Tuning a nanobody against an actinomycete acyl carrier protein

The target is an acyl carrier protein from Actinomycetes: MTTVSLDTIADDLRDPSLQLESALEGLDITEATSLTHDLQMDSLALVDFIVFLEGKYDISVADERLASIDTIGDVVALVNDLVAGGESLVNG

The starting nanobody, numbered sequentially along its chain: QVQLQESGGGLVQPGGSLRLSCTASESIFDFITVGWYRQISGKERELVARILVVYDRIDYSDSVKGRFTITRDNTKNTVYLQMNSLKRGDTAVYYCNALRLLDGRWQLIWGQGTQVTVSS

Predicted complex (target, then binder):
Amino acid sequence: MTTVSLDTIADDLRDPSLQLESALEGLDITEATSLTHDLQMDSLALVDFIVFLEGKYDISVADERLASIDTIGDVVALVNDLVAGGESLVNG
Amino acid sequence: QVQLQESGGGLVQPGGSLRLSCTASESIFDFITVGWYRQISGKERELVARILVVYDRIDYSDSVKGRFTITRDNTKNTVYLQMNSLKRGDTAVYYCNALRLLDGRWQLIWGQGTQVTVSS
Repeated sequence: MTTVSLDTIADDLRDPSLQLESALEGLDITEATSLTHDLQMDSLALVDFIVFLEGKYDISVADERLASIDTIGDVVALVNDLVAGGESLVNG
Repeated sequence: QVQLQESGGGLVQPGGSLRLSCTASESIFDFITVGWYRQISGKERELVARILVVYDRIDYSDSVKGRFTITRDNTKNTVYLQMNSLKRGDTAVYYCNALRLLDGRWQLIWGQGTQVTVSS
């Protein structure tokens, strides 16, 4: 099963390695939650999160895809696209 | 305005080498990533190599690992791509790129591209 849910990504944000405890306090994570506005991620936090996702889901995120991410919903879609994309190349 | 100036492309025989350069108009430490993508004719642009600046981590695509090396010279705001053991399949337009977060907004910058042709 390669589908990654909003709840799974929300749990990922709580990983201590991302150091987001303060930003997450009192915040309900939804698909509309903004990385830079709601979670207040700066450049370092964003890099940490992307590196975490690449490692956990065994994906590689191109800069163009990274630059198009605004919300947690965008992250969910990105992770699912990249996991599925890797599987589609097996029969080519 | 951040600008990227590429140089070093050209025609080379299989097995040959080329070195691409990309100079940024601002400090390379202001970026999240700097690196190189390429567009092989008829395909989508793909990552070749990039530096994740804060971690000084280098990502290579599998197709170039062991043959290409990305390096940087922070004093010249320049990134280099050393391409060895070139193959016909490396023929592409190579683009330098840089990504940063400025005032909560993504800024993705591309150079104009430089042609690399591997042919006998």

All structures and binding changes here come from computer prediction, not from the lab.

The first mutant combines I32V in CDR1 with W106Y in CDR3. I32 rests against the target's S43 and V47, while W106 covers target L46, L66 and A67 and hydrogen bonds to the I69 backbone. Relative to the starting design, the pair is predicted to strongly disfavor complex formation. Valine only grazes its neighbors, and tyrosine loses L66 and the hydrogen bond. Thinner packing at either site could be responsible.

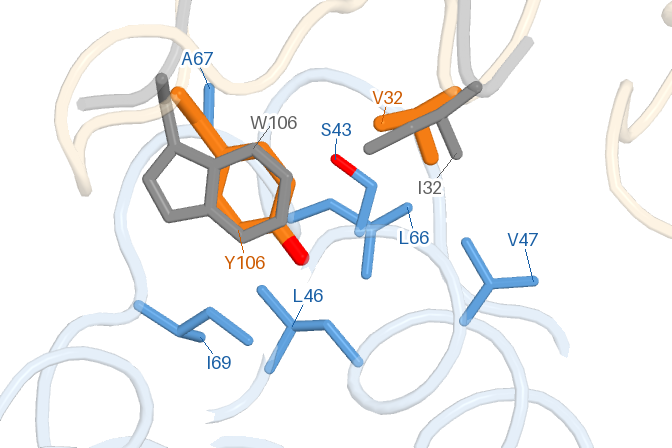
I32V and W106Y near target S43, L46, V47, L66, A67 and I69, with old side chains gray, new ones orange and the target blue. Each close-up shows one of several predicted models, with close polar atoms joined by dashes; the text goes by what most predictions agree on, which may be fewer bonds.

Next come V54A in CDR2 and R105K in CDR3. V54 just brushes the target's L44, and R105 has no lasting contact. The mutant's predicted affinity is higher than the starting design's, so it becomes the current lead. Alanine lightly touches target L44 and V47, while lysine stays uninvolved. A smaller residue at 54 may fit these helical side chains better, though the pairing leaves the credit open.

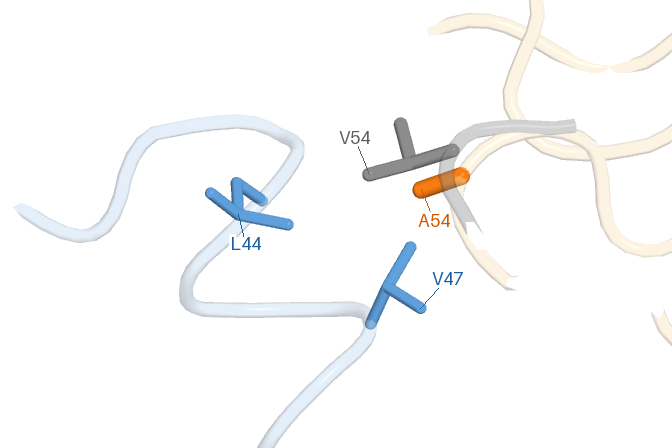
V54A beside target L44 and V47.

D56N removes a negative charge from a CDR2 position with no steady target contact. Compared with the current lead, it produces about equivalent predicted binding and is not kept. Asparagine finds no partner either, so this charge probably matters little to the interface.

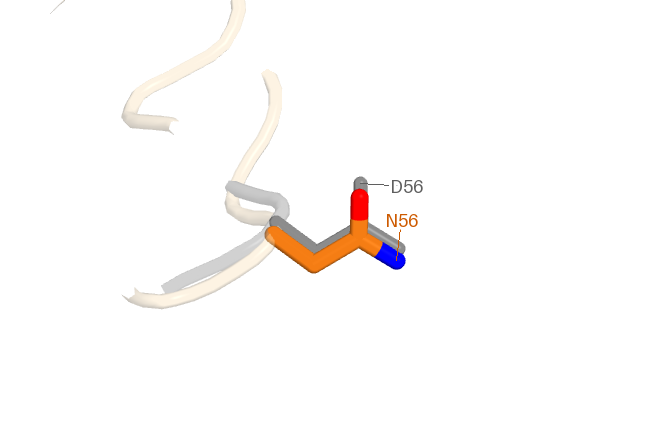
D56N, with no target residue close enough to draw.

Y55I in CDR2 is paired with L101W in CDR3. Y55 lies on the target's V47 and V51 and hydrogen bonds to D48, and L101 contacts target T36 and L46. With these substitutions, the binder's modelled hold loosens. Isoleucine keeps only V47, tryptophan adds S43, and the binder's N97 loses its hydrogen bond to target D63. Leaving D48 without its polar partner is one plausible cost.

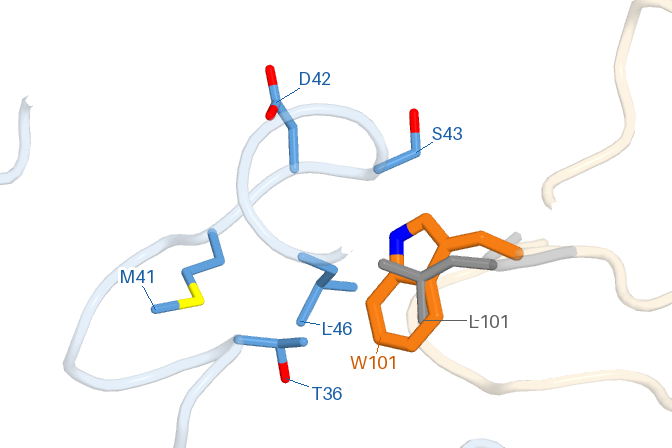
L101W among target T36, M41, D42, S43 and L46.

Another mutant joins I32D to L101Y, replacing the isoleucine on target S43 and V47 and the leucine on target T36 and L46. Predicted recognition is far poorer. Aspartate hydrogen bonds to S43 but gives up the packing, and tyrosine adds S43 to the leucine's contacts. The binder's R57 also loses its salt bridge to target E54. Negative charge probably suits this acidic target badly, although tyrosine may share the blame.

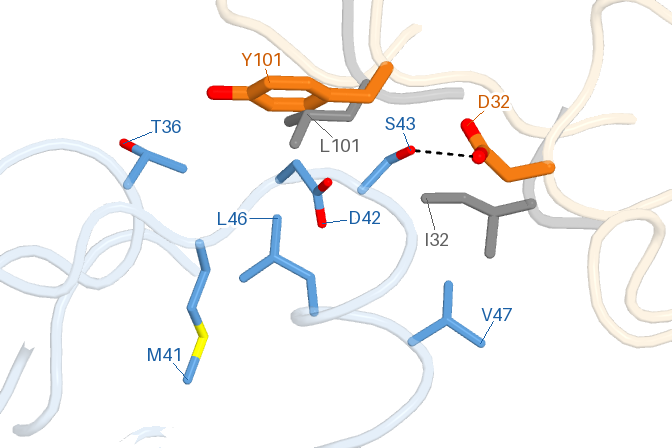
I32D and L101Y near target T36, D42, S43, L46 and V47.

L52I and L101M both preserve hydrophobic character. L52, in CDR2, sits on the target's V47, and L101 on target T36 and L46. Put simply, the pair is expected to make the binder stick less tightly. Both new residues keep the same partners, so their contacts do not explain the drop. The binder's D59 does end up near target E54, which may add repulsion.

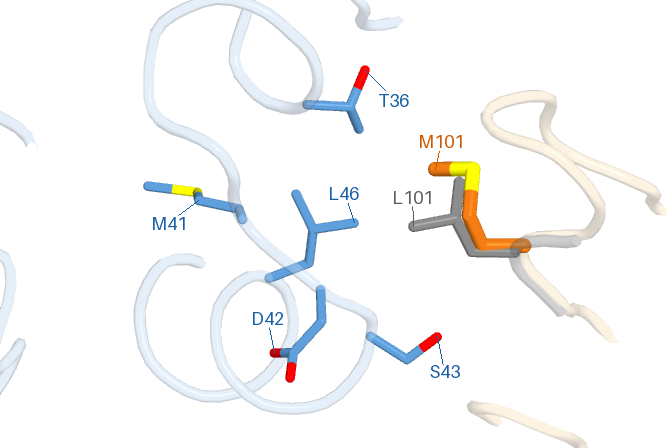
L101M alongside target T36, M41, D42, S43 and L46.

F29L changes a CDR1 residue with no stable target contact, while Y55R replaces the tyrosine touching target V47, V51 and D48. Relative to the current lead, they seem to favor the modelled complex, and both are carried forward. L29 stays out of the interface. R55 lies along target L44 and V47 and forms a salt bridge with D48, while the binder's A54 settles onto L44 and V47. Arginine's long stem and charged tip look well matched to this oily patch with an acidic edge, though F29L may contribute indirectly.

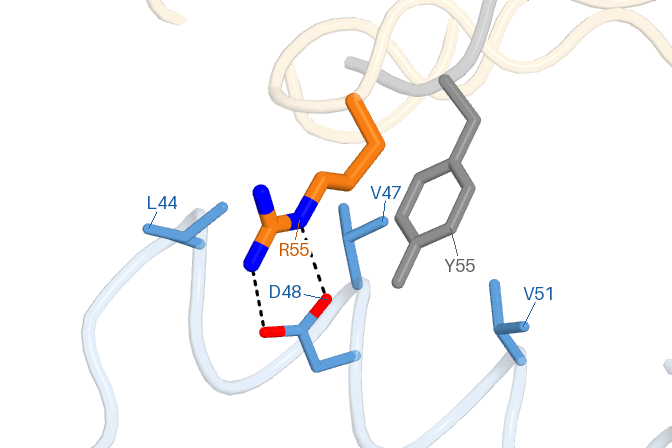
Y55R next to target L44, V47, D48 and V51.

R50V and L52I both fall in CDR2. R50 forms salt bridges with the target's E54 and D63 and hydrogen bonds to the V61 backbone, while L52 leans on target V47. Predicted affinity is far lower than the current lead's. No reliable binding arrangement emerges, so new contacts cannot be read. Valine can make none of arginine's polar interactions, making it the likelier culprit, but L52I was also in an earlier weakened mutant.

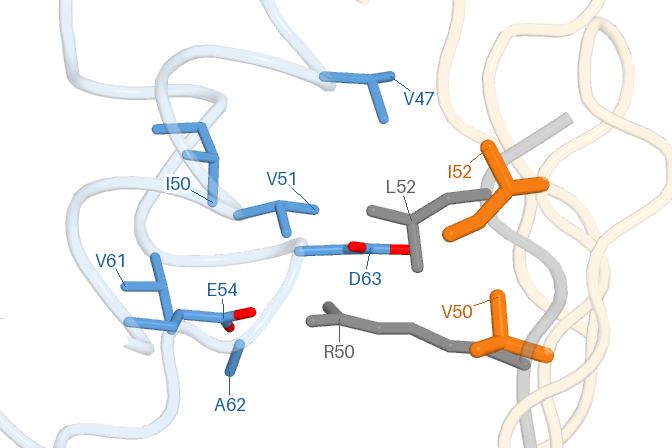
R50V and L52I with target V47, I50, E54, V61 and D63.

L108E alters a CDR3 leucine nestled against the target's D63 and E64. Compared with the current lead, it produces looser predicted binding. Glutamate makes no steady contact, and the binder's T33 and Y37 each lose a hydrogen bond to D63. The new acid is probably repelled by the target's acids, unsettling the nearby network.

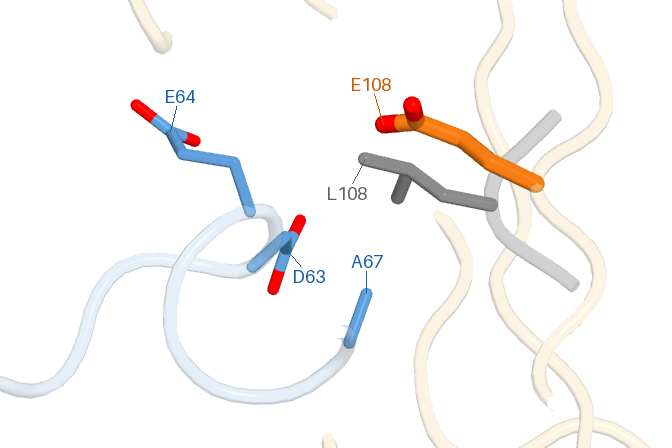
L108E by target D63, E64 and A67.

T33I replaces a CDR1 threonine that both touches and hydrogen bonds to the target's D63. With it, the computed hold on the target loosens. Isoleucine keeps the packing but has no hydroxyl to offer the carboxylate. The binder's N97 picks up a hydrogen bond to D63, apparently without making up the loss.

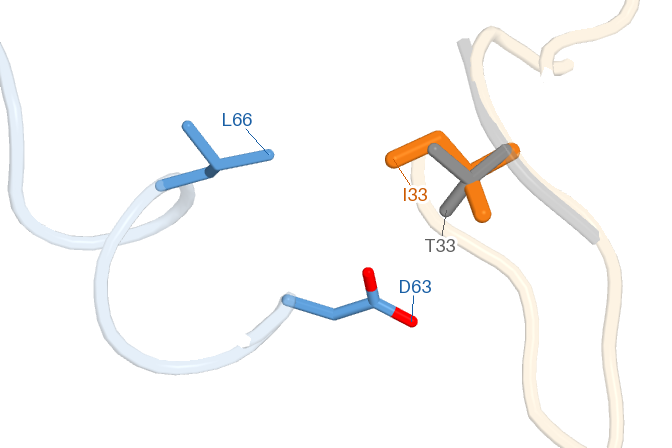
T33I near target D63 and L66.

W106L exchanges the CDR3 tryptophan that contacts target L46 and A67 and hydrogen bonds to the I69 backbone. Predicted recognition is better, and this mutant becomes the current lead. Leucine itself touches only A67, but the binder's I32 and L101 now pack against target L46, and L101 also reaches D42. A compact, nonpolar residue may let its neighbors close in, outweighing the lost hydrogen bond.

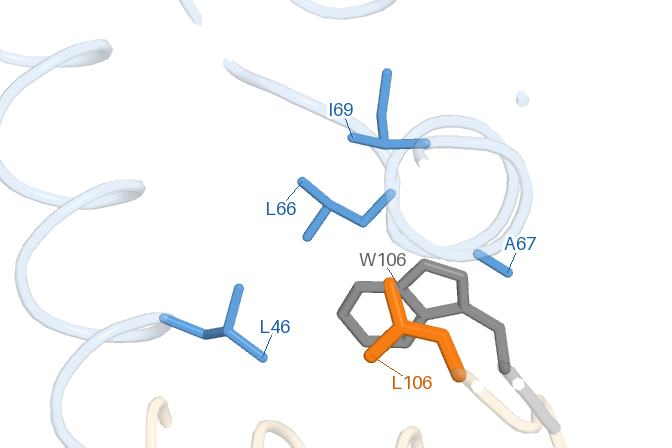
W106L with target L46, L66, A67 and I69.

A54V restores the original CDR2 valine where alanine now rests on the target's L44 and V47. On its own, it makes the binder stick less tightly in the prediction. Valine keeps only L44, while the binder's I32 loses target L46 and its L52 loses target I50. Extra bulk seems to prop the binder away from the helix, supporting a role for alanine in the earlier gain.

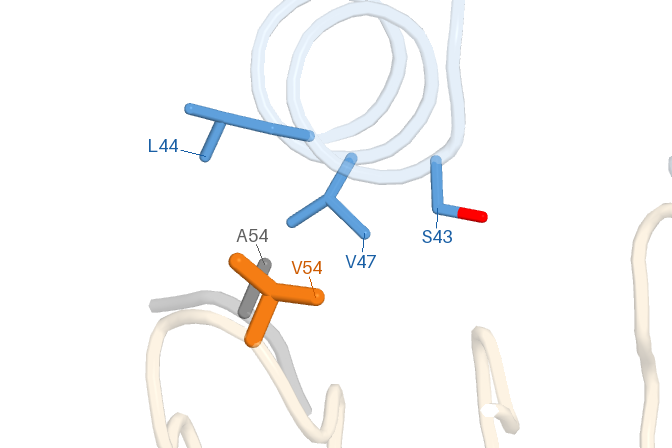
A54V beside target S43, L44 and V47.

T33H and A54M enlarge the threonine bonded to target D63 and the alanine on target L44 and V47. Relative to the current lead, they are predicted to disfavor complex formation. Histidine preserves the hydrogen bond and methionine adds S43, but the binder's L52 again loses target I50. Crowding at 54 would fit the valine result, though histidine's effect cannot be separated.

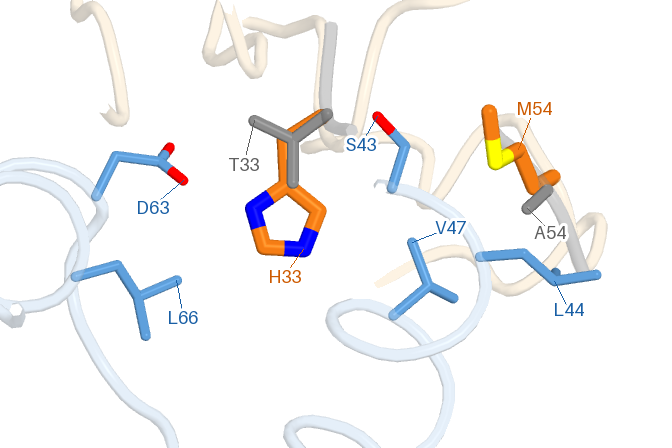
T33H and A54M near target S43, L44, V47, D63 and L66.

I32L comes with R57S. I32 now contacts the target's S43 and L46, while R57 in CDR2 lies across target V51 and pairs with E54. The mutant's computed affinity is lower than the current lead's. Leucine adds V47, but serine has no steady partner, and the binder's L52 slips off target V47 and I50. The missing salt bridge is a likely cost, and leucine's different shape may be another.

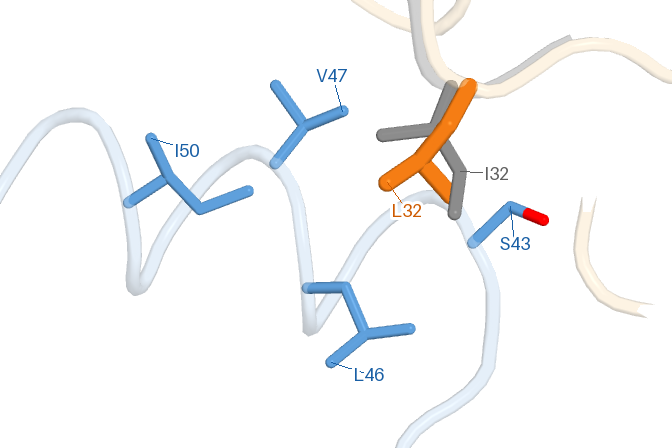
I32L among target S43, L46, V47 and I50.

R50G and R55Q replace the CDR2 arginines that engage target E54, D63 and V61, and target L44, V47 and D48, respectively. Compared with the current lead, they produce much looser predicted binding. The nanobody docks differently, with glycine skimming L44 and glutamine making no lasting contact. These positive charges probably help orient the binder, though their individual shares are unknown.

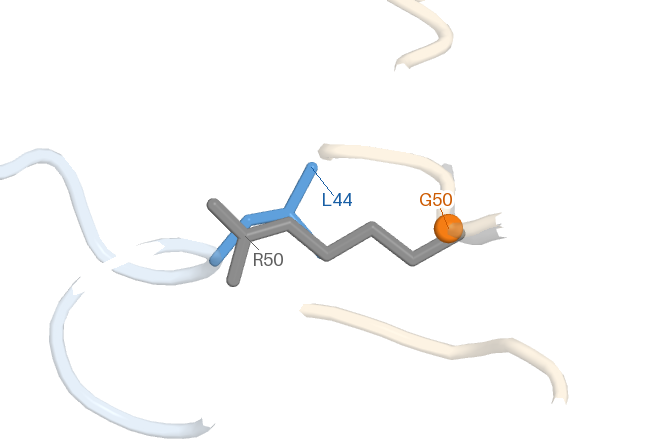
R50G near target L44, with the old binder laid onto the new pose.

I32E is combined with N97Y in CDR3. I32 packs against the target's S43 and L46, and N97 only grazes target D63. With these substitutions, the modelled hold loosens sharply, and no trustworthy pose remains. Glutamate would bring charge to a largely nonpolar spot, echoing I32D, and tyrosine might crowd D63, but neither idea is tested alone.

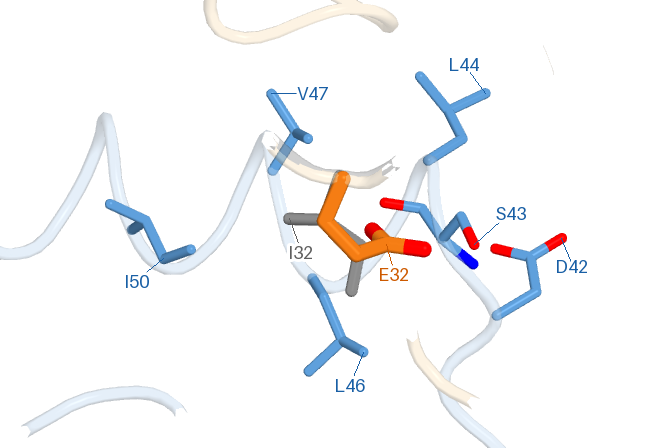
I32E near target D42, S43, L46 and V47, with the mutant laid onto the earlier design's pose.

G104L adds a side chain to a CDR3 glycine whose backbone hydrogen bonds to the target's T36. Predicted recognition is essentially intact, and the current lead stays. Leucine keeps that bond and packs on target T36 and H37, while the binder's L52 loses target I50. There appears to be room here, but filling it brings no net gain.

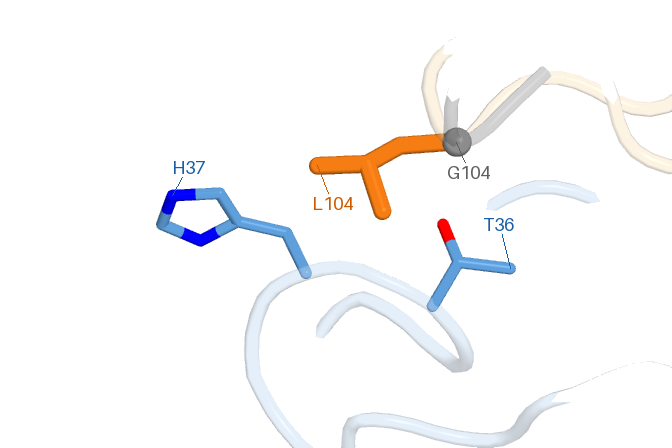
G104L beside target T36 and H37.

A54L and L106H change the CDR2 alanine on target L44 and V47 and the CDR3 leucine on target A67. Put simply, the binder is predicted to stick less tightly. Histidine keeps A67, but the new leucine trades V47 for S43. As with A54V, the binder's I32 and L52 lose target L46 and I50, again suggesting too much bulk at 54, though histidine may also contribute.

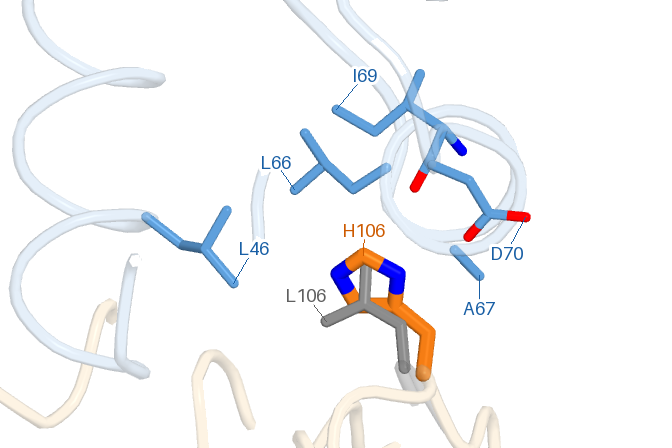
L106H near target L46, L66, A67, I69 and D70.

The best design overall carries F29L, V54A, Y55R, R105K and W106L, and is predicted to bind far better than the starting nanobody: QVQLQESGGGLVQPGGSLRLSCTASESILDFITVGWYRQISGKERELVARILVARDRIDYSDSVKGRFTITRDNTKNTVYLQMNSLKRGDTAVYYCNALRLLDGKLQLIWGQGTQVTVSS

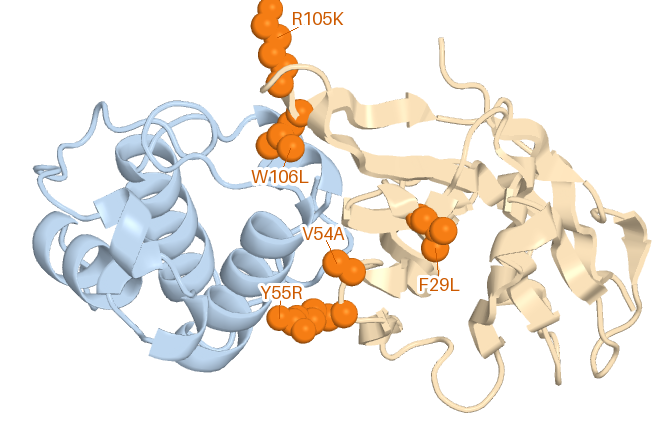
The final complex, with the target pale blue, the binder pale orange and side chains that differ from the start as orange spheres.

For this target, the predictions favor a binder that meets acidic residues with positive or polar groups. The binder's R50 engages target E54 and D63, R57 pairs with target E54, and R55 with target D48. Binder T33 and framework Y37 add hydrogen bonds to D63. The arginines were only changed alongside other residues, so their individual weights are uncertain, but both mutants lacking R50 fare very badly.

Against the target's nonpolar helical surfaces, the predictions favor modest hydrophobic side chains. Binder I32, L52 and L101 cover the stretch from target S43 to I50, while L99, L106 and L108 meet the region from D63 to A67. The clearest evidence, from single substitutions, supports alanine over valine at 54, leucine over tryptophan at 106, threonine over isoleucine at 33 and leucine over glutamate at 108. Binder positions 56 and 104 tolerate the changes tried. The things to avoid appear to be bulk at 54, acids at 32 or 108, and removing the arginines that face the target's carboxylates.